Engineer: The target is a DUF2218 domain-containing protein from Actinomycetes, possibly just one domain of it: MTVAERWTARAAVATSVGERYAKQLASHLGHKAEVREEAEGRRVVLGDGSCLLVPGGAGLELRAEASSPESLAGVQHVVGSHLERFGRRDALVVVWTGPDA

The starting design is a 93-residue minibinder: SEDEFLRRFARAIYKEYYKDAGEEATEEEAAREARLEVEEFSDDTKLWMAEWDLDFLRDKAREGDEDAAAAVPLAERAIEILRRRQRERRAAQ

A model of the two together, with the target as the first chain:
Amino acid sequence: MTVAERWTARAAVATSVGERYAKQLASHLGHKAEVREEAEGRRVVLGDGSCLLVPGGAGLELRAEASSPESLAGVQHVVGSHLERFGRRDALVVVWTGPDA
Amino acid sequence: SEDEFLRRFARAIYKEYYKDAGEEATEEEAAREARLEVEEFSDDTKLWMAEWDLDFLRDKAREGDEDAAAAVPLAERAIEILRRRQRERRAAQ
């Protein structure tokens, strides 16, 4: 096999200020991680994985991916923990669906 | 106590996050959320977060944020406390 495995997870976070949280999350994580602009939002690169931050309609969607379940769990933890910390005032809870191979 | 120190750091970083977002946290708000953070997250999670916090604070200090500069040594000590606890847990295995 010449291509690493791809594992994914998603979370949909209900908030009226999803773009603010996406900007805040990208800014904070961008001190240690590469941030890439994409058509749908910002991608934070974390080791062999990444998380795409997609603000929209009713909130903020998180699309995490990595080359192993262990790396994916790391991406979920970094992004989820920081977002819940930023959203304490709004009682944000990040619930992931996945991992999916 | 060490948990009192961790709450002191968590209070400082909570205020910095809201300032970075263009908002302001009250002292009461920051104190409440700092207490909850120290109680709710495991020490491993707190260590992981503190390492990101330190880099964030150093960048804000370089930009001229004096409150962030004052919080850098708090983050450094918080990391020292949490790393020591981690070593002690691993030694007990």

What does the site look like?

Analyst: It is mostly helical and rich in basic residues. The target presents Arg85, Arg88 and Arg89 around Phe86, a polar stretch with Gln24, His28, His31 and Lys32, and a hydrophobic patch including Leu29, Leu46 and Val78. Three binder helices and a loop meet this surface. All structures and binding changes here are computed predictions, unconfirmed by measurement.

Engineer: What does A25I do to the starting design?

Analyst: It is predicted to weaken binding. Ala25 sits in a binder loop and only grazes the target's Arg89. With isoleucine, the binder cannot be placed reliably. The loop may not accommodate a branched side chain, but there are no contacts to confirm that. The start remains the incumbent, the best design so far, on which each mutant is built.

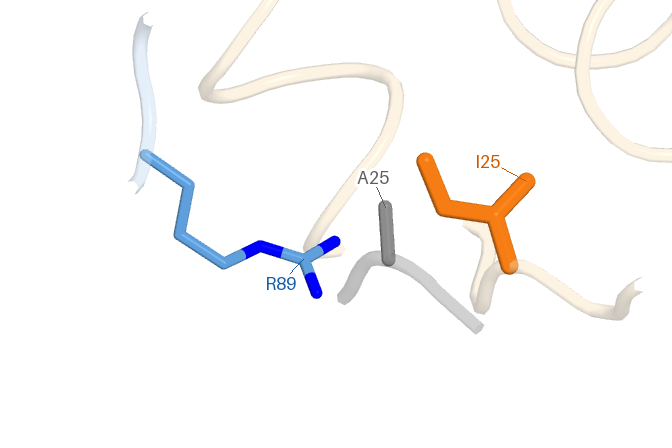
A25I near target Arg89, with the old side chain gray, the new one orange and target residues blue. Throughout, dashed lines are the polar contacts of just the one model drawn; only those that persist from model to model count as bonds in the text.

Engineer: How about Y17N+W48V?

Analyst: Predicted affinity increases greatly, and this mutant becomes the incumbent. In binder helix 1, Tyr17 hydrogen-bonds to the target's Gln24, His28 and Arg85 and touches Phe86, whereas asparagine keeps only the Phe86 contact. In helix 3, Trp48 lies against target His77 and Val78, and valine retains His77. Elsewhere, binder Thr45 gains a hydrogen bond to His77 and binder Met49 reaches target His82, while binder Tyr18 loses its hydrogen bond to the Phe86 backbone. Less bulk may let the helices settle better, though this mutant cannot separate the two replacements.

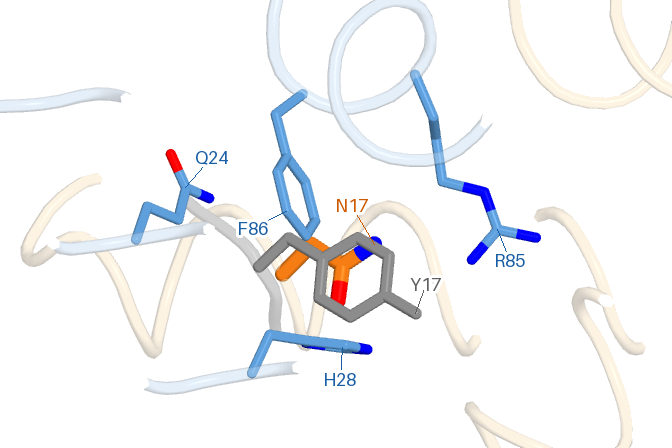
Y17N with target Gln24, His28, Arg85 and Phe86.

Engineer: And V48N on that background?

Analyst: Predicted affinity decreases, so valine stays. Binder Val48 rests against target His77, while asparagine only brushes target Val78. Losing that nonpolar contact may cost more than is gained from a new hydrogen bond between binder Asn17 and target His28.

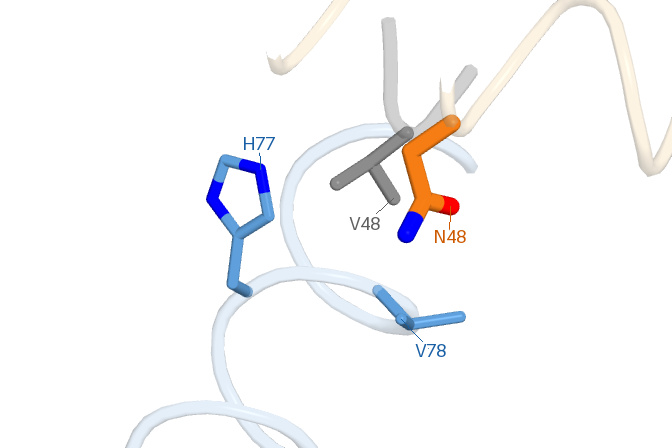
V48N beside target His77 and Val78.

Engineer: What happens with D55A, further along helix 3?

Analyst: This replacement is predicted to strengthen binding and is carried forward. Binder Asp55 forms a salt bridge with target Lys32 in the start, but in the incumbent it merely leans on that lysine, as alanine also does. Alanine plausibly supplies the same contact without the cost of stripping water from an unpaired carboxylate.

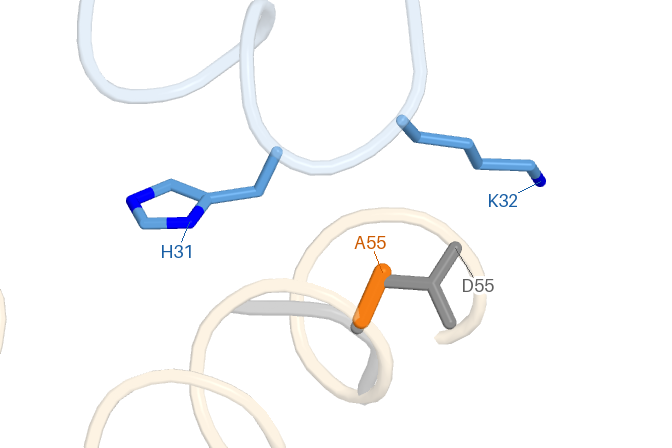
D55A with target His31 and Lys32.

Engineer: What about E33F in helix 2?

Analyst: Predicted affinity increases, giving a new incumbent. Binder Glu33 makes a salt bridge with target Arg88, and phenylalanine instead lies against both Arg88 and Arg89. Binder Tyr14 also gains contact with target Arg85 and a hydrogen bond to Arg88. Arginine's flat charged group and aliphatic stem both suit aromatic rings, which may explain why a ring outdoes an acid here.

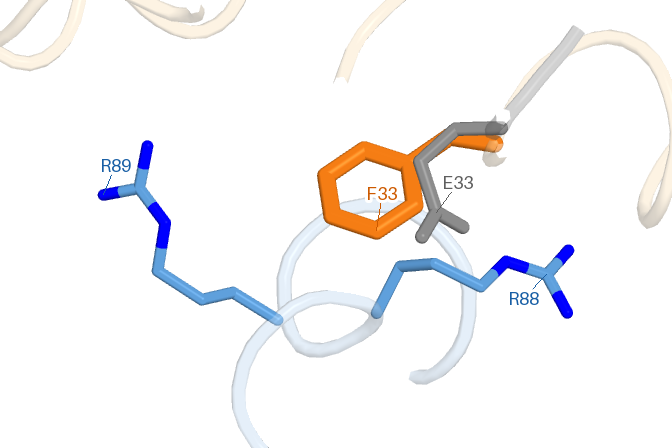
E33F beside target Arg88 and Arg89.

Engineer: How does V48N fare in this incumbent?

Analyst: Predicted affinity is about the same, and valine is retained. Binder Val48 now only skims target His77 and Val78, and asparagine skims those and His82, so there may be little packing left to lose. Binder Asn17, Leu36 and Asp53 gain contacts, while binder Met49 loses its hold on target Ser81 and His82. The same replacement can have different effects in different backgrounds.

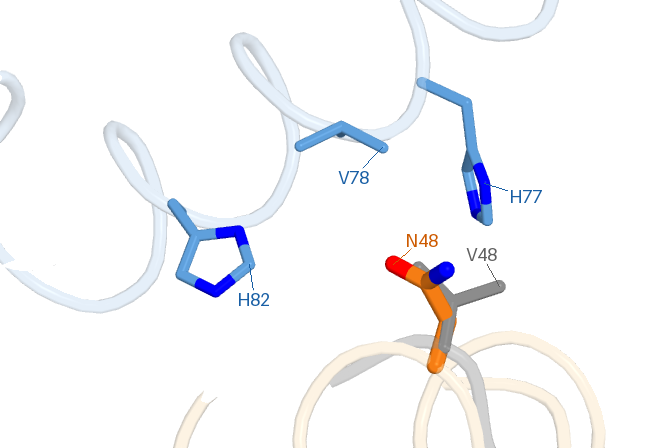
V48N with target His77, Val78 and His82.

Engineer: What does N17Y, restoring the starting residue, do?

Analyst: It is predicted to weaken binding, so Asn17 stays. Asparagine touches only target Phe86, while tyrosine also contacts His28, His82 and Arg85, with hydrogen bonds to His28 and Arg85. However, binder Thr45 loses its hydrogen bond and packing with target His77. The large ring may make its local contacts at the expense of the fit elsewhere, which suggests that Y17N contributes to the earlier double mutant's gain.

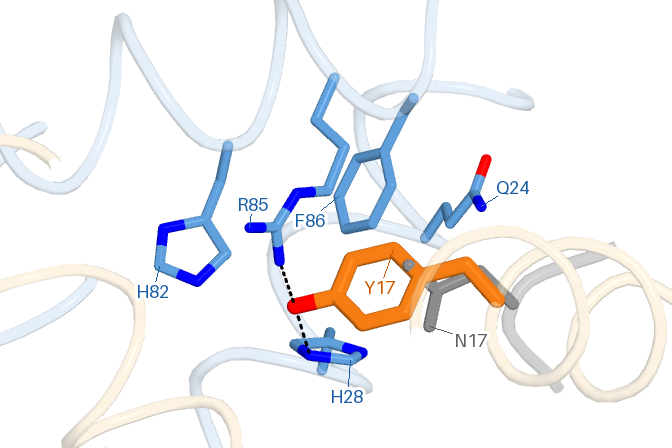
N17Y among target Gln24, His28, His82, Arg85 and Phe86.

Engineer: And F56Q in helix 3?

Analyst: Predicted binding is essentially unchanged, and the incumbent stands. Glutamine lies against target His28 and His31 just as binder Phe56 does, and binder Ala55 picks up a contact with His31. These fairly polar histidines do not seem to require an aromatic partner.

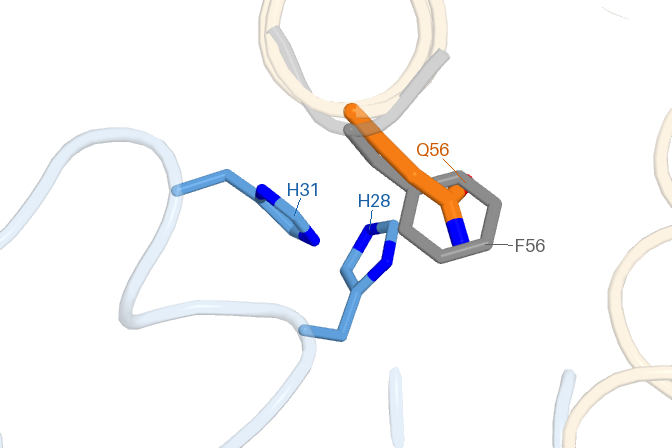
F56Q against target His28 and His31.

Engineer: What about A25D+F56Q?

Analyst: Predicted affinity decreases sharply, and neither replacement is kept. No dependable bound arrangement emerges, so the new contacts cannot be read. Since F56Q alone is neutral, suspicion falls on A25D or on the combination. Together with the isoleucine result, this suggests that the binder's loop prefers a small residue at position 25, even over an acid near target Arg89.

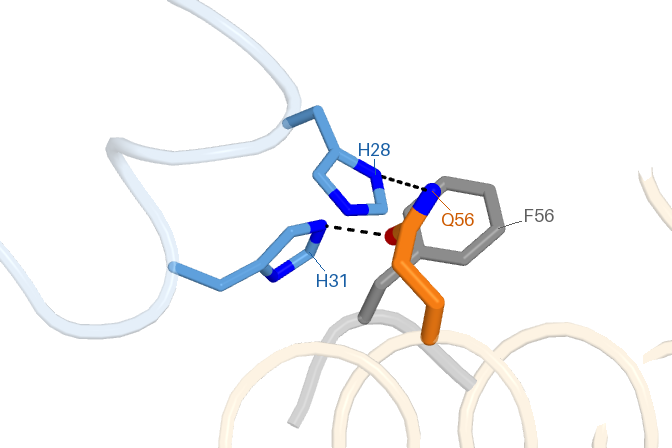
F56Q in the double mutant, with target His28 and His31.

Engineer: How does N17S compare with the incumbent?

Analyst: Predicted affinity holds level, so asparagine remains. Serine keeps the contact with target Phe86 and adds a backbone hydrogen bond to Gln24. Binder Ala21, Leu36 and Asp53 gain contacts with target Gln24, Arg88 and His28, respectively. A smaller polar residue appears to fit, but the added contacts bring no clear benefit.

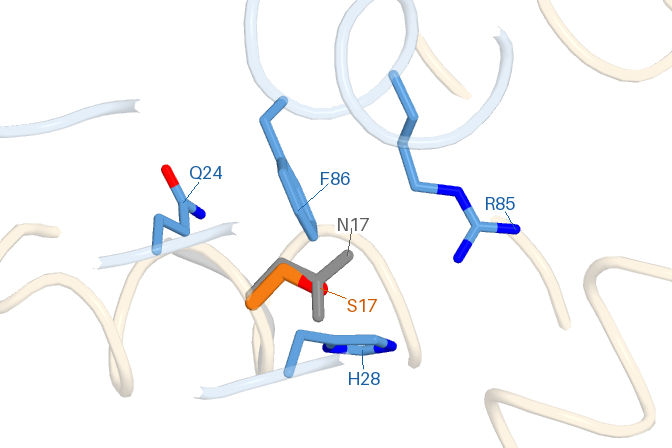
N17S with target Gln24, His28, Arg85 and Phe86.

Engineer: And N17Q?

Analyst: There is no appreciable change in predicted binding, and it is not adopted. Glutamine keeps the contact with target Phe86 and reaches Arg85, hydrogen-bonding to its backbone, while binder Tyr14 loses packing against target Arg88. Position 17 seems to accept small and medium polar side chains more readily than tyrosine's rigid ring.

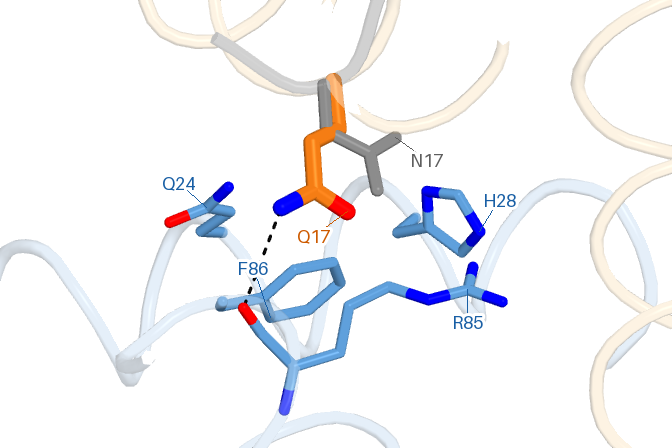
N17Q near target Gln24, His28, Arg85 and Phe86.

Engineer: What comes of E37P+D53H?

Analyst: The pair is predicted to weaken binding severely and is dropped. Binder Glu37 in helix 2 and Asp53 in helix 3 both form salt bridges with target Arg85, and the mutant has no trustworthy placement on the target. Both negative charges disappear, and proline, lacking a backbone amide hydrogen, may also disrupt helix 2. Either replacement, or both, could be responsible.

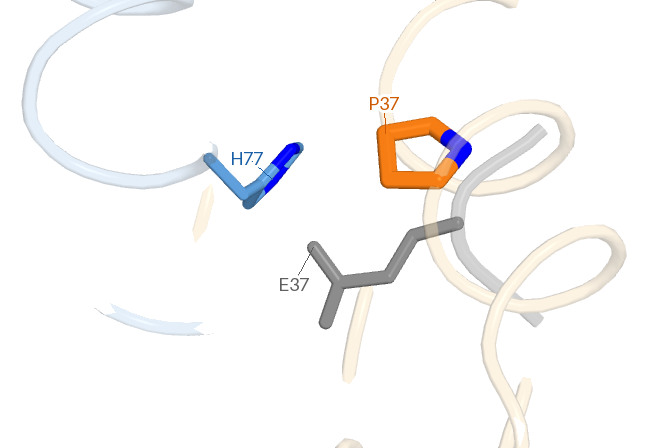
E37P with target His77, the old binder laid onto the new pose.

Engineer: What does Y14I do in helix 1?

Analyst: Predicted affinity increases, and this mutant takes over as incumbent. Binder Tyr14 touches target Arg85 and Arg88 and hydrogen-bonds to the latter, whereas isoleucine keeps only the Arg85 contact. A helical turn away, binder Asn17 gains hydrogen bonds to target His28 and Arg85, plus a backbone one to Gln24. The more compact side chain may let its neighbor sit better against the target.

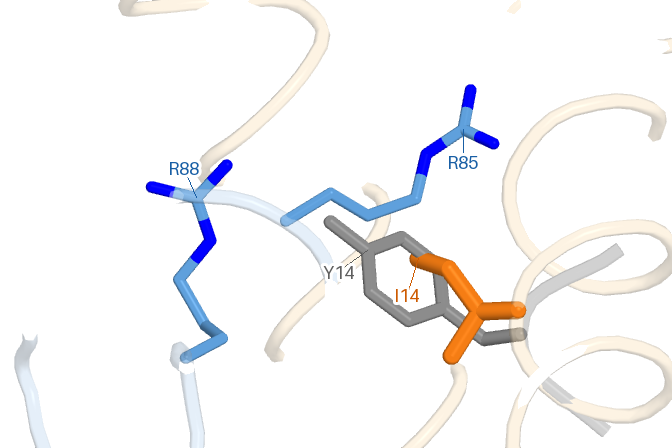
Y14I beside target Arg85 and Arg88.

Engineer: How about A55S?

Analyst: Predicted binding stays much the same, so alanine is kept. Both side chains rest on target Lys32, and binder Val48 gains contact with target His77. A small uncharged residue seems sufficient, with no evident role for the hydroxyl.

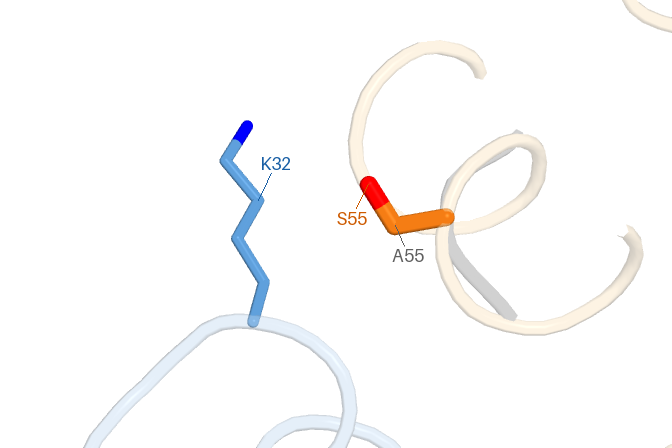
A55S next to target Lys32.

Engineer: And Y18W in helix 1?

Analyst: It leaves predicted affinity about where it is, and Tyr18 stays. Either ring lies against target Arg89, and binder Val48 again picks up target His77. Tyrosine probably already offers as much aromatic surface as that arginine can use.

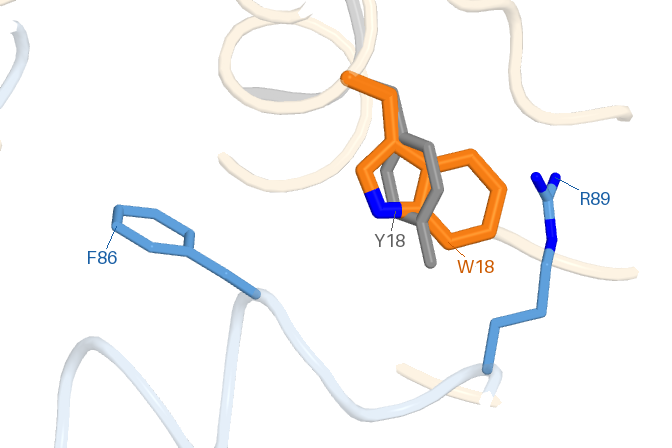
Y18W with target Phe86 and Arg89.

Engineer: What happens with W52F in helix 3?

Analyst: The mutant is predicted to bind about as well as the incumbent, which is retained. Binder Trp52 nestles among target Leu29, Lys32, Ala33, Leu46, Val78 and His82, and phenylalanine reaches all but Ala33. Binder Val48 and Ala55 gain contacts with target Val78 and His31, while binder Ala21 loses target Gln24. The smaller ring apparently covers the hydrophobic patch adequately.

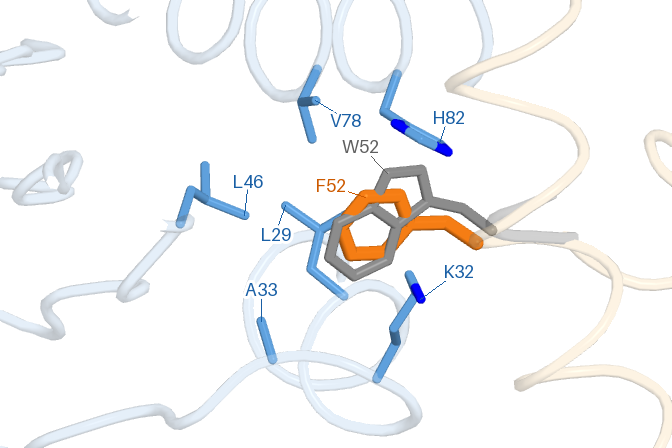
W52F among target Leu29, Lys32, Ala33, Leu46, Val78 and His82.

Engineer: What about F33E+M49T?

Analyst: Predicted affinity decreases, and both replacements are set aside. Binder Phe33 spans target Arg88 and Arg89, but glutamate touches only Arg88, without its earlier salt bridge. In helix 3, Met49 lies across target Ser81, His82 and Arg85, while the shorter threonine touches His82 and hydrogen-bonds to Arg85. Binder Ile13 and Ile14 also lose their packing against Arg85, and Asn17 its hydrogen bond to it. Thinner coverage of the arginines is a plausible cause, though neither replacement is isolated here.

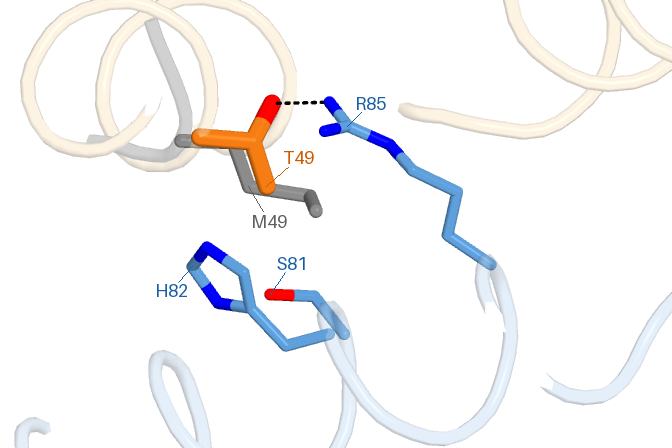
M49T with target Ser81, His82 and Arg85.

Engineer: Which design is best overall?

Analyst: The one carrying Y14I+Y17N+E33F+W48V+D55A. Its predicted affinity is far above the start's, and its interface is modelled with confidence. Its sequence is: SEDEFLRRFARAIIKENYKDAGEEATEEEAARFARLEVEEFSDDTKLVMAEWDLAFLRDKAREGDEDAAAAVPLAERAIEILRRRQRERRAAQ

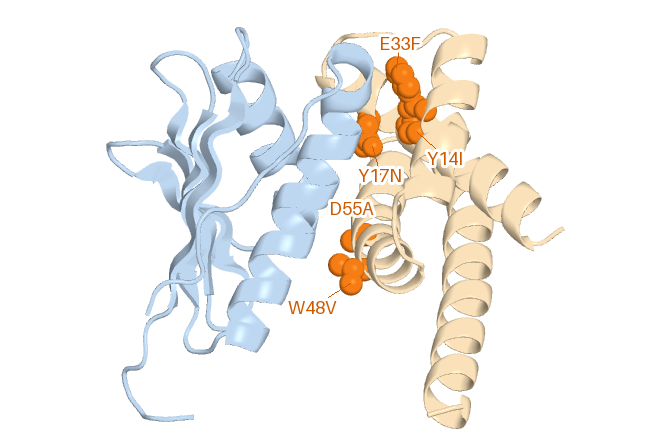
The whole final complex, target pale blue and binder pale orange, with side chains that differ from the start as orange spheres.

Engineer: So what does this target want from a binder?

Analyst: The predictions favor surrounding its arginines with both acids and nonpolar surface. Binder Glu37 and Asp53 pair with target Arg85, Glu40 with target Arg88, and Glu23 and Glu29 with target Arg89, though none of these acids is tested alone. An aromatic ring at binder position 33 covers Arg88 and Arg89, another at 18 meets Arg89, and binder Ile14 and Met49 lie against Arg85.

The hydrophobic patch takes tryptophan or phenylalanine at binder position 52, and the histidines facing 56 accept phenylalanine or glutamine. Elsewhere the predictions favor modest size: asparagine, serine or glutamine at 17, alanine or serine at 55, and valine at 48, where asparagine's effect depends on the background.

They argue against tyrosine at 14 or 17, acids at 33 or 55, enlarging the loop's Ala25, and removing both acidic partners of target Arg85 while putting proline in helix 2. A side chain with more contacts of its own does not necessarily raise predicted affinity, so each replacement is best judged by how the whole interface responds.